# Nanobody swaps on a tail protein

The nanobody covers a largely nonpolar helical face of the target, a tail protein, along with a more polar turn beside it. All structures and binding outcomes here are computed rather than measured.

Target: MSNETDNVITLETPIKRGEQLINSVTLMKPNAGTLRGLSLASVANADVDALIKVLPRITSPSLTEQEVGALDLVDMVALAGKVVGFLSPASAQ

Starting nanobody: QVQLVESGGGLVQAGGSLRLSCAASGSLSGVLAYGWYRQAPGKQRELVAAIMRSGSTLYADSVKGRFTISRDNAKNTVYLQMNSLKPGDTAVYYCNLKKLEDGEWKSYWGQGTQVTVSS

Predicted complex (target, then binder):
């Protein structure tokens, strides 16, 4: 009946880890524990400092804060949209 | 629907300044971000500045310290102040708006405004 929403983001600029490249990340829907120590309002409004802290908790492979802070701008905006989408009740269509 | 109208482009000498404006109208609920992209002849379109719903800003390394994105929520208008312009900044500049609409992320684009920086 329902299809799972595609939670995989293909990065336009892959992340380097030594000789490995991370070409895509899977985002997991956050719960209240995921947001511990963070302002829900800041995450919901796509505050960049809040995103740098929350994305490591919900990405697979798990990104570091340094890696999130160094993302290409288009990739940061794409990931922000996914996070905000998880927090929006309208996504249940 | 959303309309974006850019203005402020033109011809300017190197070292000069321009201020681009992007007036948004229509259904503006659910906006995540406004962005300024540019595309020079023979090059891929690139995002040079973005302002998030929170007011956080992001800049490409090539424009950091020279360009400033800002927003006037009362006028639904986004600006790009471009200082210390270089010939390499010559491009068509596009305003982009990204919003959540019926469970899907949508991008809206303006028609673009030409910026030409002469040496």
């Amino acid at each position: 009946m329902s299809n799972e929403t595609d939670n995989v983001i293909t990065l336009e600029t892959p992340i380097k880890r030594g000789e490995q490249l991370i070409n895509s990340v899977t985002l997991m829907k956050p719960n209240a524990g995921t947001l511990r120590g963070l302002s829900l309002a800041s995450v919901a409004n796509a505050d960049v400092d809040a995103l740098i802290k929350v994305l490591p908790r919900i990405t697979s492979p798990s990104l570091t804060e340094q890696e999130v802070g160094a993302l290409d701008l288009v990739d940061m905006v794409a990931l922000a949209g996914k996070v905000v989408g998880f927090l929006s009740p309208a996504s249940a269509q | 629907q959303v309309q974006l109208v850019e203005s402020g482009g033109g011809l300017v000498q190197a070292g000069g300044s321009l201020r681009l404006s992007c007036a948004a109208s229509g259904s503006l609920s659910g906006v995540l971000a406004y962005g300024w992209y540019r595309q020079a002849p023979g090059k891929q379109r690139e995002l040079v500045a973005a302002i998030m719903r929170s007011g956080s800003t992001l800049y490409a390394d090539s424009v950091k310290g020279r360009f400033t994105i800002s927003r006037d929520n009362a006028k639904n208008t986004v600006y790009l102040q471009m200082n210390s312009l270089k010939p390499g900044d010559t491009a068509v500049y596009y305003c982009n708006l990204k919003k959540l609409e019926d469970g899907e992320w949508k991008s809206y684009w303006g028609q673009g405004t030409q910026v030409t920086v002469s040496s």

Numbering is sequential along each chain, with no antibody scheme. At the start, binder CDR2 meets target residues 44–48, binder L47 and L58 cover target L73, and CDR1 and CDR3 reach target V84.

## R53->I, D102->A

Problem: How does the starting design fare with R53->I in CDR2 and D102->A in CDR3?

Solution: Predicted binding is greatly reduced, and the mutant cannot be placed reliably. Binder R53 hydrogen-bonds to target N45 and the A44 backbone, which an isoleucine side chain cannot do. Binder D102 has no stable contact, making R53->I the likelier cause, though neither swap is isolated.

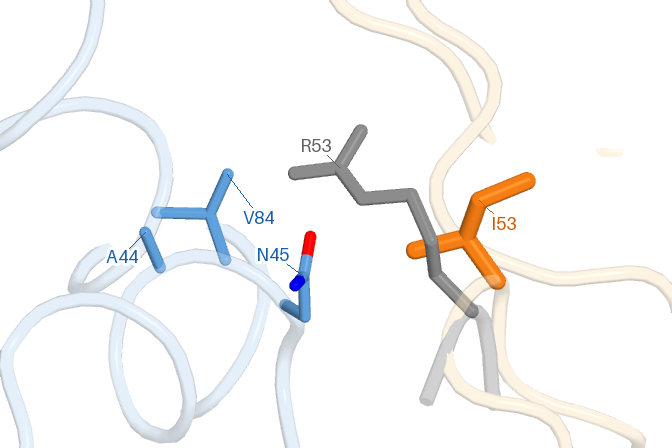
R53->I near target A44 and N45, with the old side chain gray, the new orange and target residues blue. In every panel, a dashed line is a polar contact in that particular model; the text goes by what most predictions agree on, which may be fewer bonds.

## L32->Q, S54->K

Problem: What follows from L32->Q in CDR1 with S54->K in CDR2?

Solution: By the model, this mutant is far less likely to bind, and its position is uncertain. Glutamine puts a polar group where leucine touches target V84, while lysine may crowd serine's place against target N45 and D47. Either could be responsible.

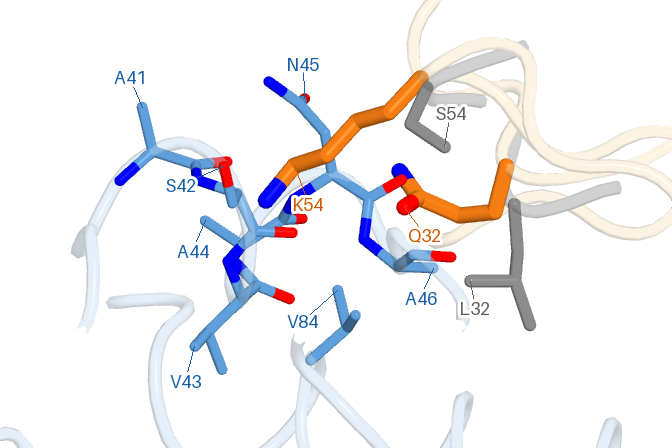
L32->Q and S54->K overlaid on the earlier pose, near target N45, A46 and V84.

## L32->V, D102->G

Problem: What about L32->V in CDR1 with D102->G in CDR3?

Solution: Predicted binding is improved, making this the best design so far. Valine keeps leucine's nonpolar contact with target V84, which binder L100 now also reaches. Position 102 makes no lasting contact either way. The loops may fit together better, but neither swap can be credited alone.

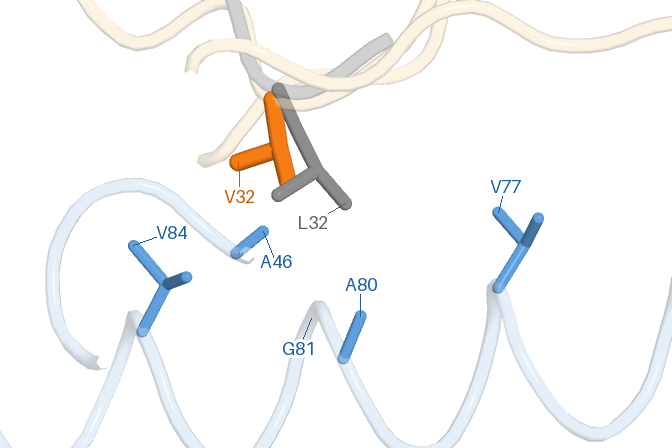
L32->V among target A80, G81 and V84.

## S54->T

Problem: Does adding a methyl group through S54->T matter?

Solution: It sharply reduces predicted binding, leaving no dependable pose. Binder S54 nestles against target N45 and D47, with a backbone-to-backbone hydrogen bond to N45. Since the lysine mutant also fares poorly, this spot probably has little spare room.

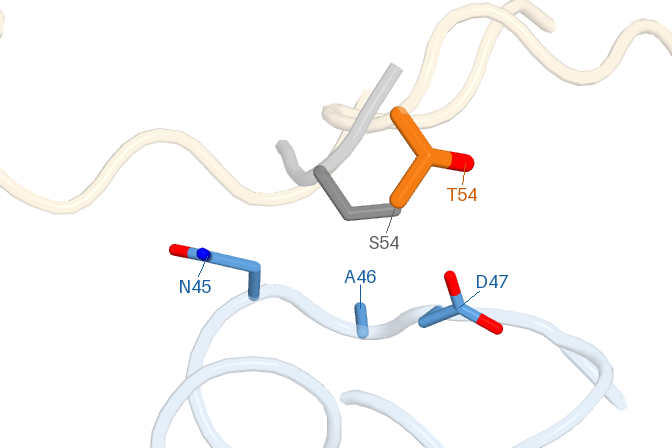
S54->T beside target N45, A46 and D47.

## L100->W

Problem: What does L100->W do in CDR3?

Solution: The model finds this mutant more likely to bind, and it becomes the best design so far. Leucine touches target V84 and G85; tryptophan lies over G81 and G85 and hydrogen-bonds to the G81 backbone. Glycines leave the helix backbone exposed, which plausibly suits a flat ring with a hydrogen-bond donor.

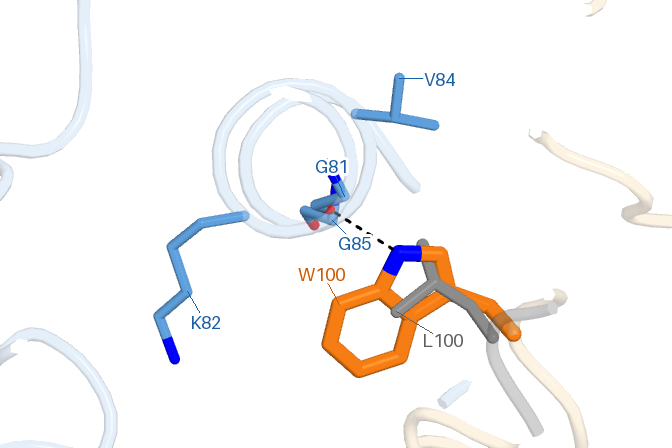
L100->W over target G81, V84 and G85.

## V32->F, Y59->S, W100->S

Problem: How do V32->F, Y59->S and W100->S act together?

Solution: Predicted binding is reduced. Binder F32 extends beyond target V84 to A80 and G81, but S100 only skims the helix and lacks tryptophan's hydrogen bond. Position 59 grazes target L73 either way, and the hydrogen bond to target D47 passes from binder S56 to S54. Losing W100 is a plausible, unproven cause.

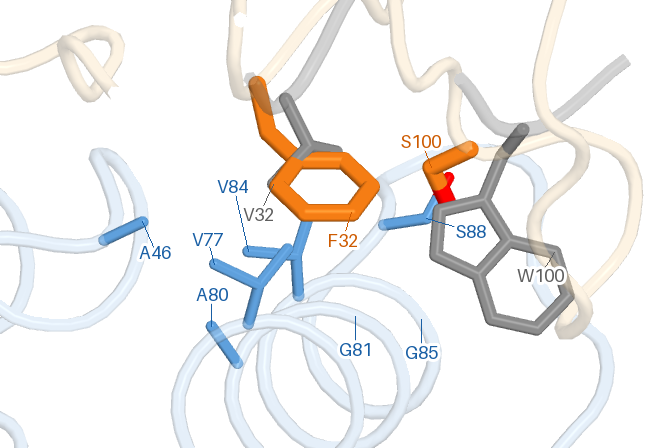
V32->F and W100->S near target A80, G81, V84 and G85.

## G30->L

Problem: What happens with G30->L in CDR1?

Solution: Predicted binding is essentially unchanged, so the swap is not kept. Glycine has no regular partner and leucine merely brushes target A90, suggesting a peripheral position.

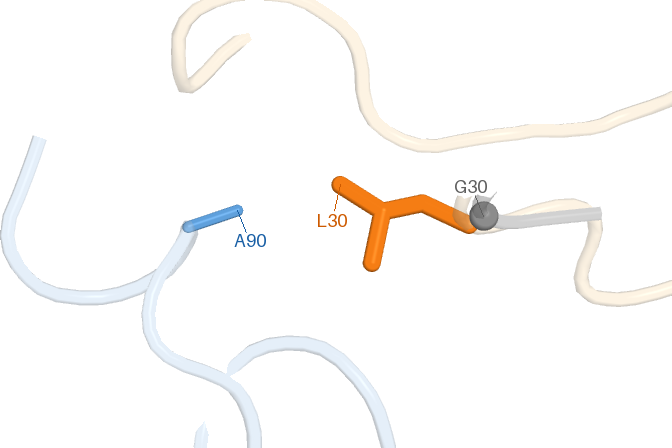
G30->L near target A90.

## M52->Y

Problem: How does M52->Y in CDR2 fare?

Solution: The mutant is much less likely to bind, by the model, which finds no trustworthy placement. Methionine rests against target A46 in mostly nonpolar surroundings, where tyrosine's hydroxyl may lack room or a partner.

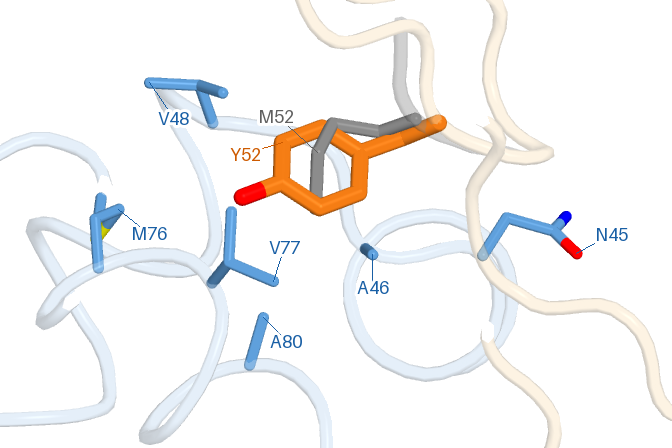
M52->Y near target A46, V48, V77 and A80.

## W105->T

Problem: What is the effect of W105->T in CDR3?

Solution: Predicted binding falls steeply. Tryptophan lies against target G81, whereas threonine only grazes G81 and K82. Binder V32 gains contact with the helix, but hydrogen bonds from binder W100 to target G81 and binder R53 to target N45 disappear. The large ring may brace its neighbours.

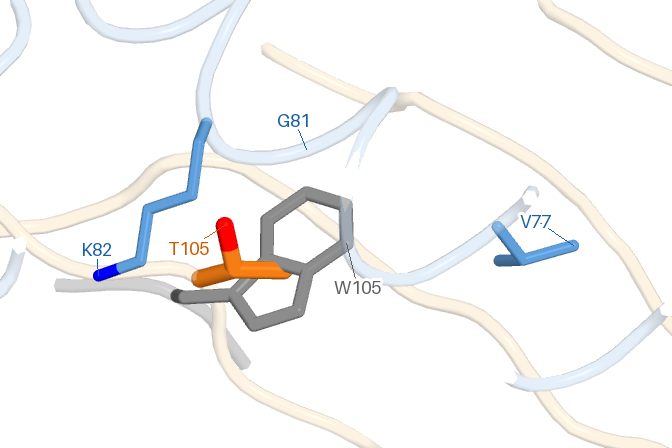
W105->T near target V77, G81 and K82.

## G102->D, W105->I

Problem: What do G102->D and W105->I do to CDR3?

Solution: Predicted binding is greatly reduced. Position 102 loses only a faint touch on target Q93. Isoleucine still reaches target G81, yet binder W100 again loses its hydrogen bond there. Nonpolar contact alone seems insufficient to replace W105.

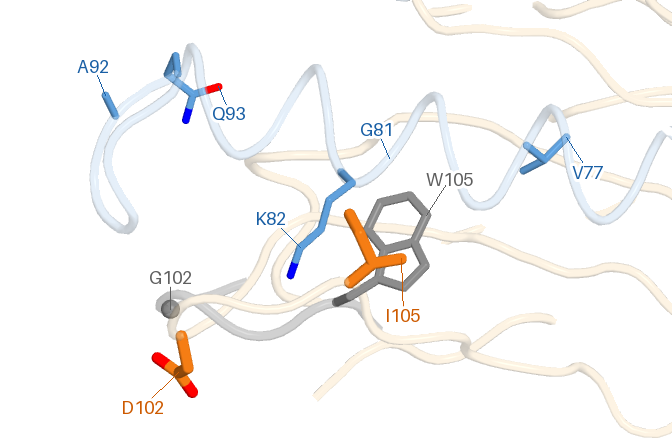
G102->D and W105->I near target G81, K82 and Q93.

## G30->L, A50->P, M52->F

Problem: What results from G30->L in CDR1 with A50->P and M52->F in CDR2?

Solution: Predicted binding is improved, and all three swaps enter the best design so far. Proline presses against target V77, which alanine only brushes. Phenylalanine extends methionine's contact with target A46 to V48, V77 and A80, while binder L30 has no stable contact.

Fuller nonpolar packing probably helps, though the swaps share credit. Tyrosine's poor result may reflect its hydroxyl, or the absence of binder P50.

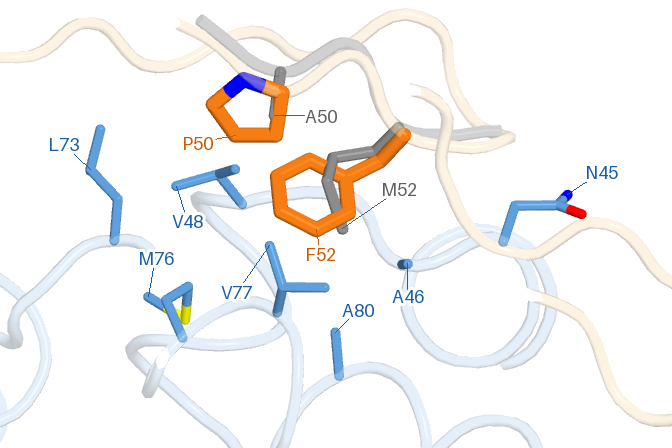
A50->P and M52->F among target A46, V48, V77 and A80.

## K98->F, G102->L, G103->M

Problem: How does CDR3 respond to K98->F, G102->L and G103->M?

Solution: By the model, the mutant is less likely to bind. Phenylalanine touches target V77 as lysine does, L102 loses a faint contact with target A92, and M103 just grazes target M1. Binder V32 gains target G81, but binder W100 loses both packing and hydrogen bonding there. Added bulk or fewer flexible glycines may reshape the loop.

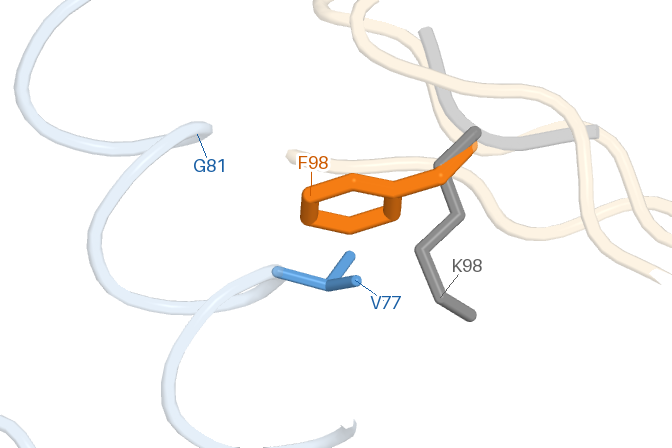
K98->F near target V77 and G81.

## P50->F, L58->M

Problem: What comes of P50->F and L58->M in CDR2?

Solution: Predicted binding drops markedly. Position 50 still meets target V77, and position 58 still meets target V48, L73 and M76, so these contacts do not explain it. Hydrogen bonds from binder S56 to target D47 and binder W100 to target G81 vanish, perhaps because the binder shifts.

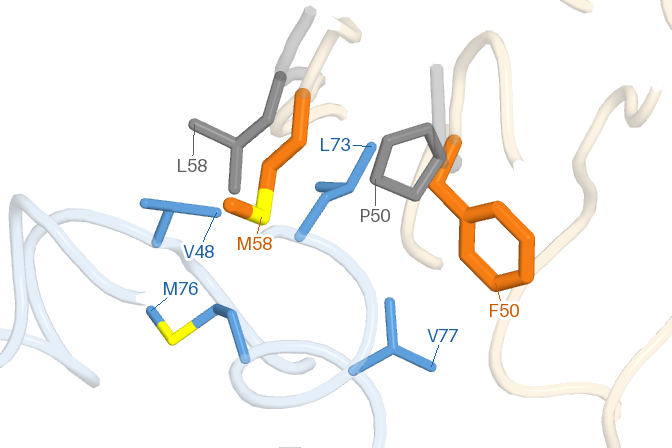
P50->F and L58->M beside target V48, L73, M76 and V77.

## V32->L, W100->R, G102->D

Problem: What is the net effect of V32->L, W100->R and G102->D?

Solution: Predicted binding is about the same, and none is kept. Arginine gives up tryptophan's hold on target G81 and G85, and position 102 stays marginal. However, binder L32 adds target G81 to its contacts, while binder W105 hydrogen-bonds to that backbone and reaches target V84, possibly compensating.

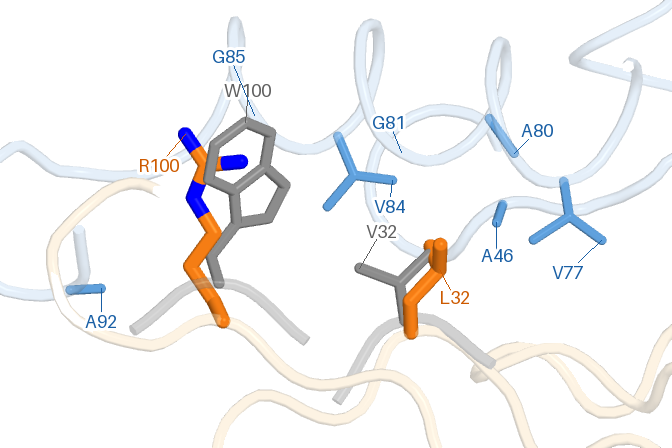
V32->L and W100->R near target A80, G81, V84 and G85.

## G102->D

Problem: What does G102->D do alone?

Solution: Predicted binding hardly moves, so glycine stays. Only a light touch on target A92 is lost. This suggests that L32->V and W105->I mattered more than position 102 in their mutants.

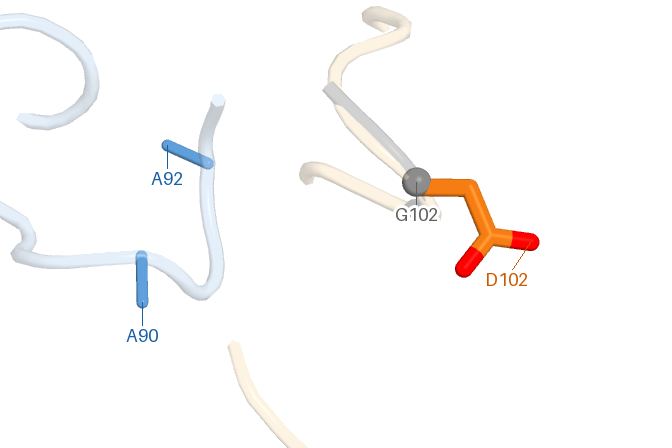
G102->D near target A90 and A92.

## S56->D

Problem: How does S56->D in CDR2 fare?

Solution: Predicted binding is roughly unchanged, and serine stays. Aspartate trades serine's hydrogen bond to target D47 for a nearby like charge, and binder L58 loses target M76. The retained hydrogen bond to the target V48 backbone, plus a new one from binder S54 to the target A46 backbone, may offset this.

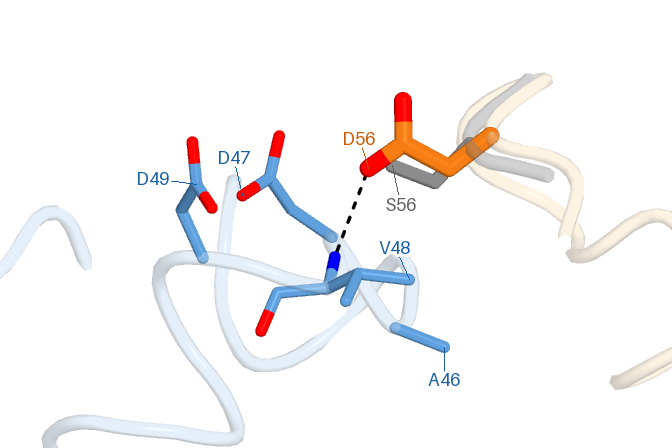
S56->D beside target A46, D47 and V48.

## What this target wants

The best design overall carries G30->L, L32->V, A50->P, M52->F, L100->W and D102->G. It has a confidently modelled interface and is predicted to bind far better than the start.

Final nanobody: QVQLVESGGGLVQAGGSLRLSCAASGSLSLVVAYGWYRQAPGKQRELVAPIFRSGSTLYADSVKGRFTISRDNAKNTVYLQMNSLKPGDTAVYYCNLKKWEGGEWKSYWGQGTQVTVSS

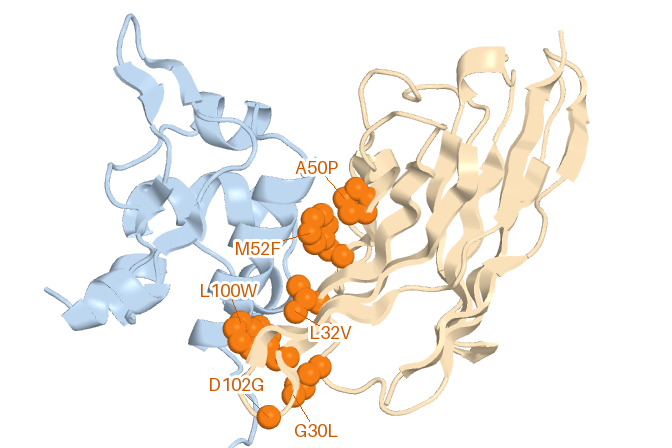
The final complex, with the target pale blue, the binder pale orange and changed side chains as orange spheres.

The predictions favor nonpolar cover for the target surface around V48, L73, V77, A80 and V84, supplied by binder V32, L47, P50, F52 and L58, with K98 also against target V77. Over target G81 they favor tryptophan at binder 105 and a hydrogen bond to the exposed backbone, here from W100, although W105 can provide it.

At the target's N45–D47 turn, they favor a small serine at binder 54 and, less certainly, arginine at 53. Binder positions 30, 56 and 102 tolerate the single swaps tried.

The predictions argue against enlarging S54, putting tyrosine at 52 or shrinking W105. Phenylalanine at 50 and extra CDR3 bulk at 98, 102 and 103 also look unfavorable, though these appear only in combined swaps.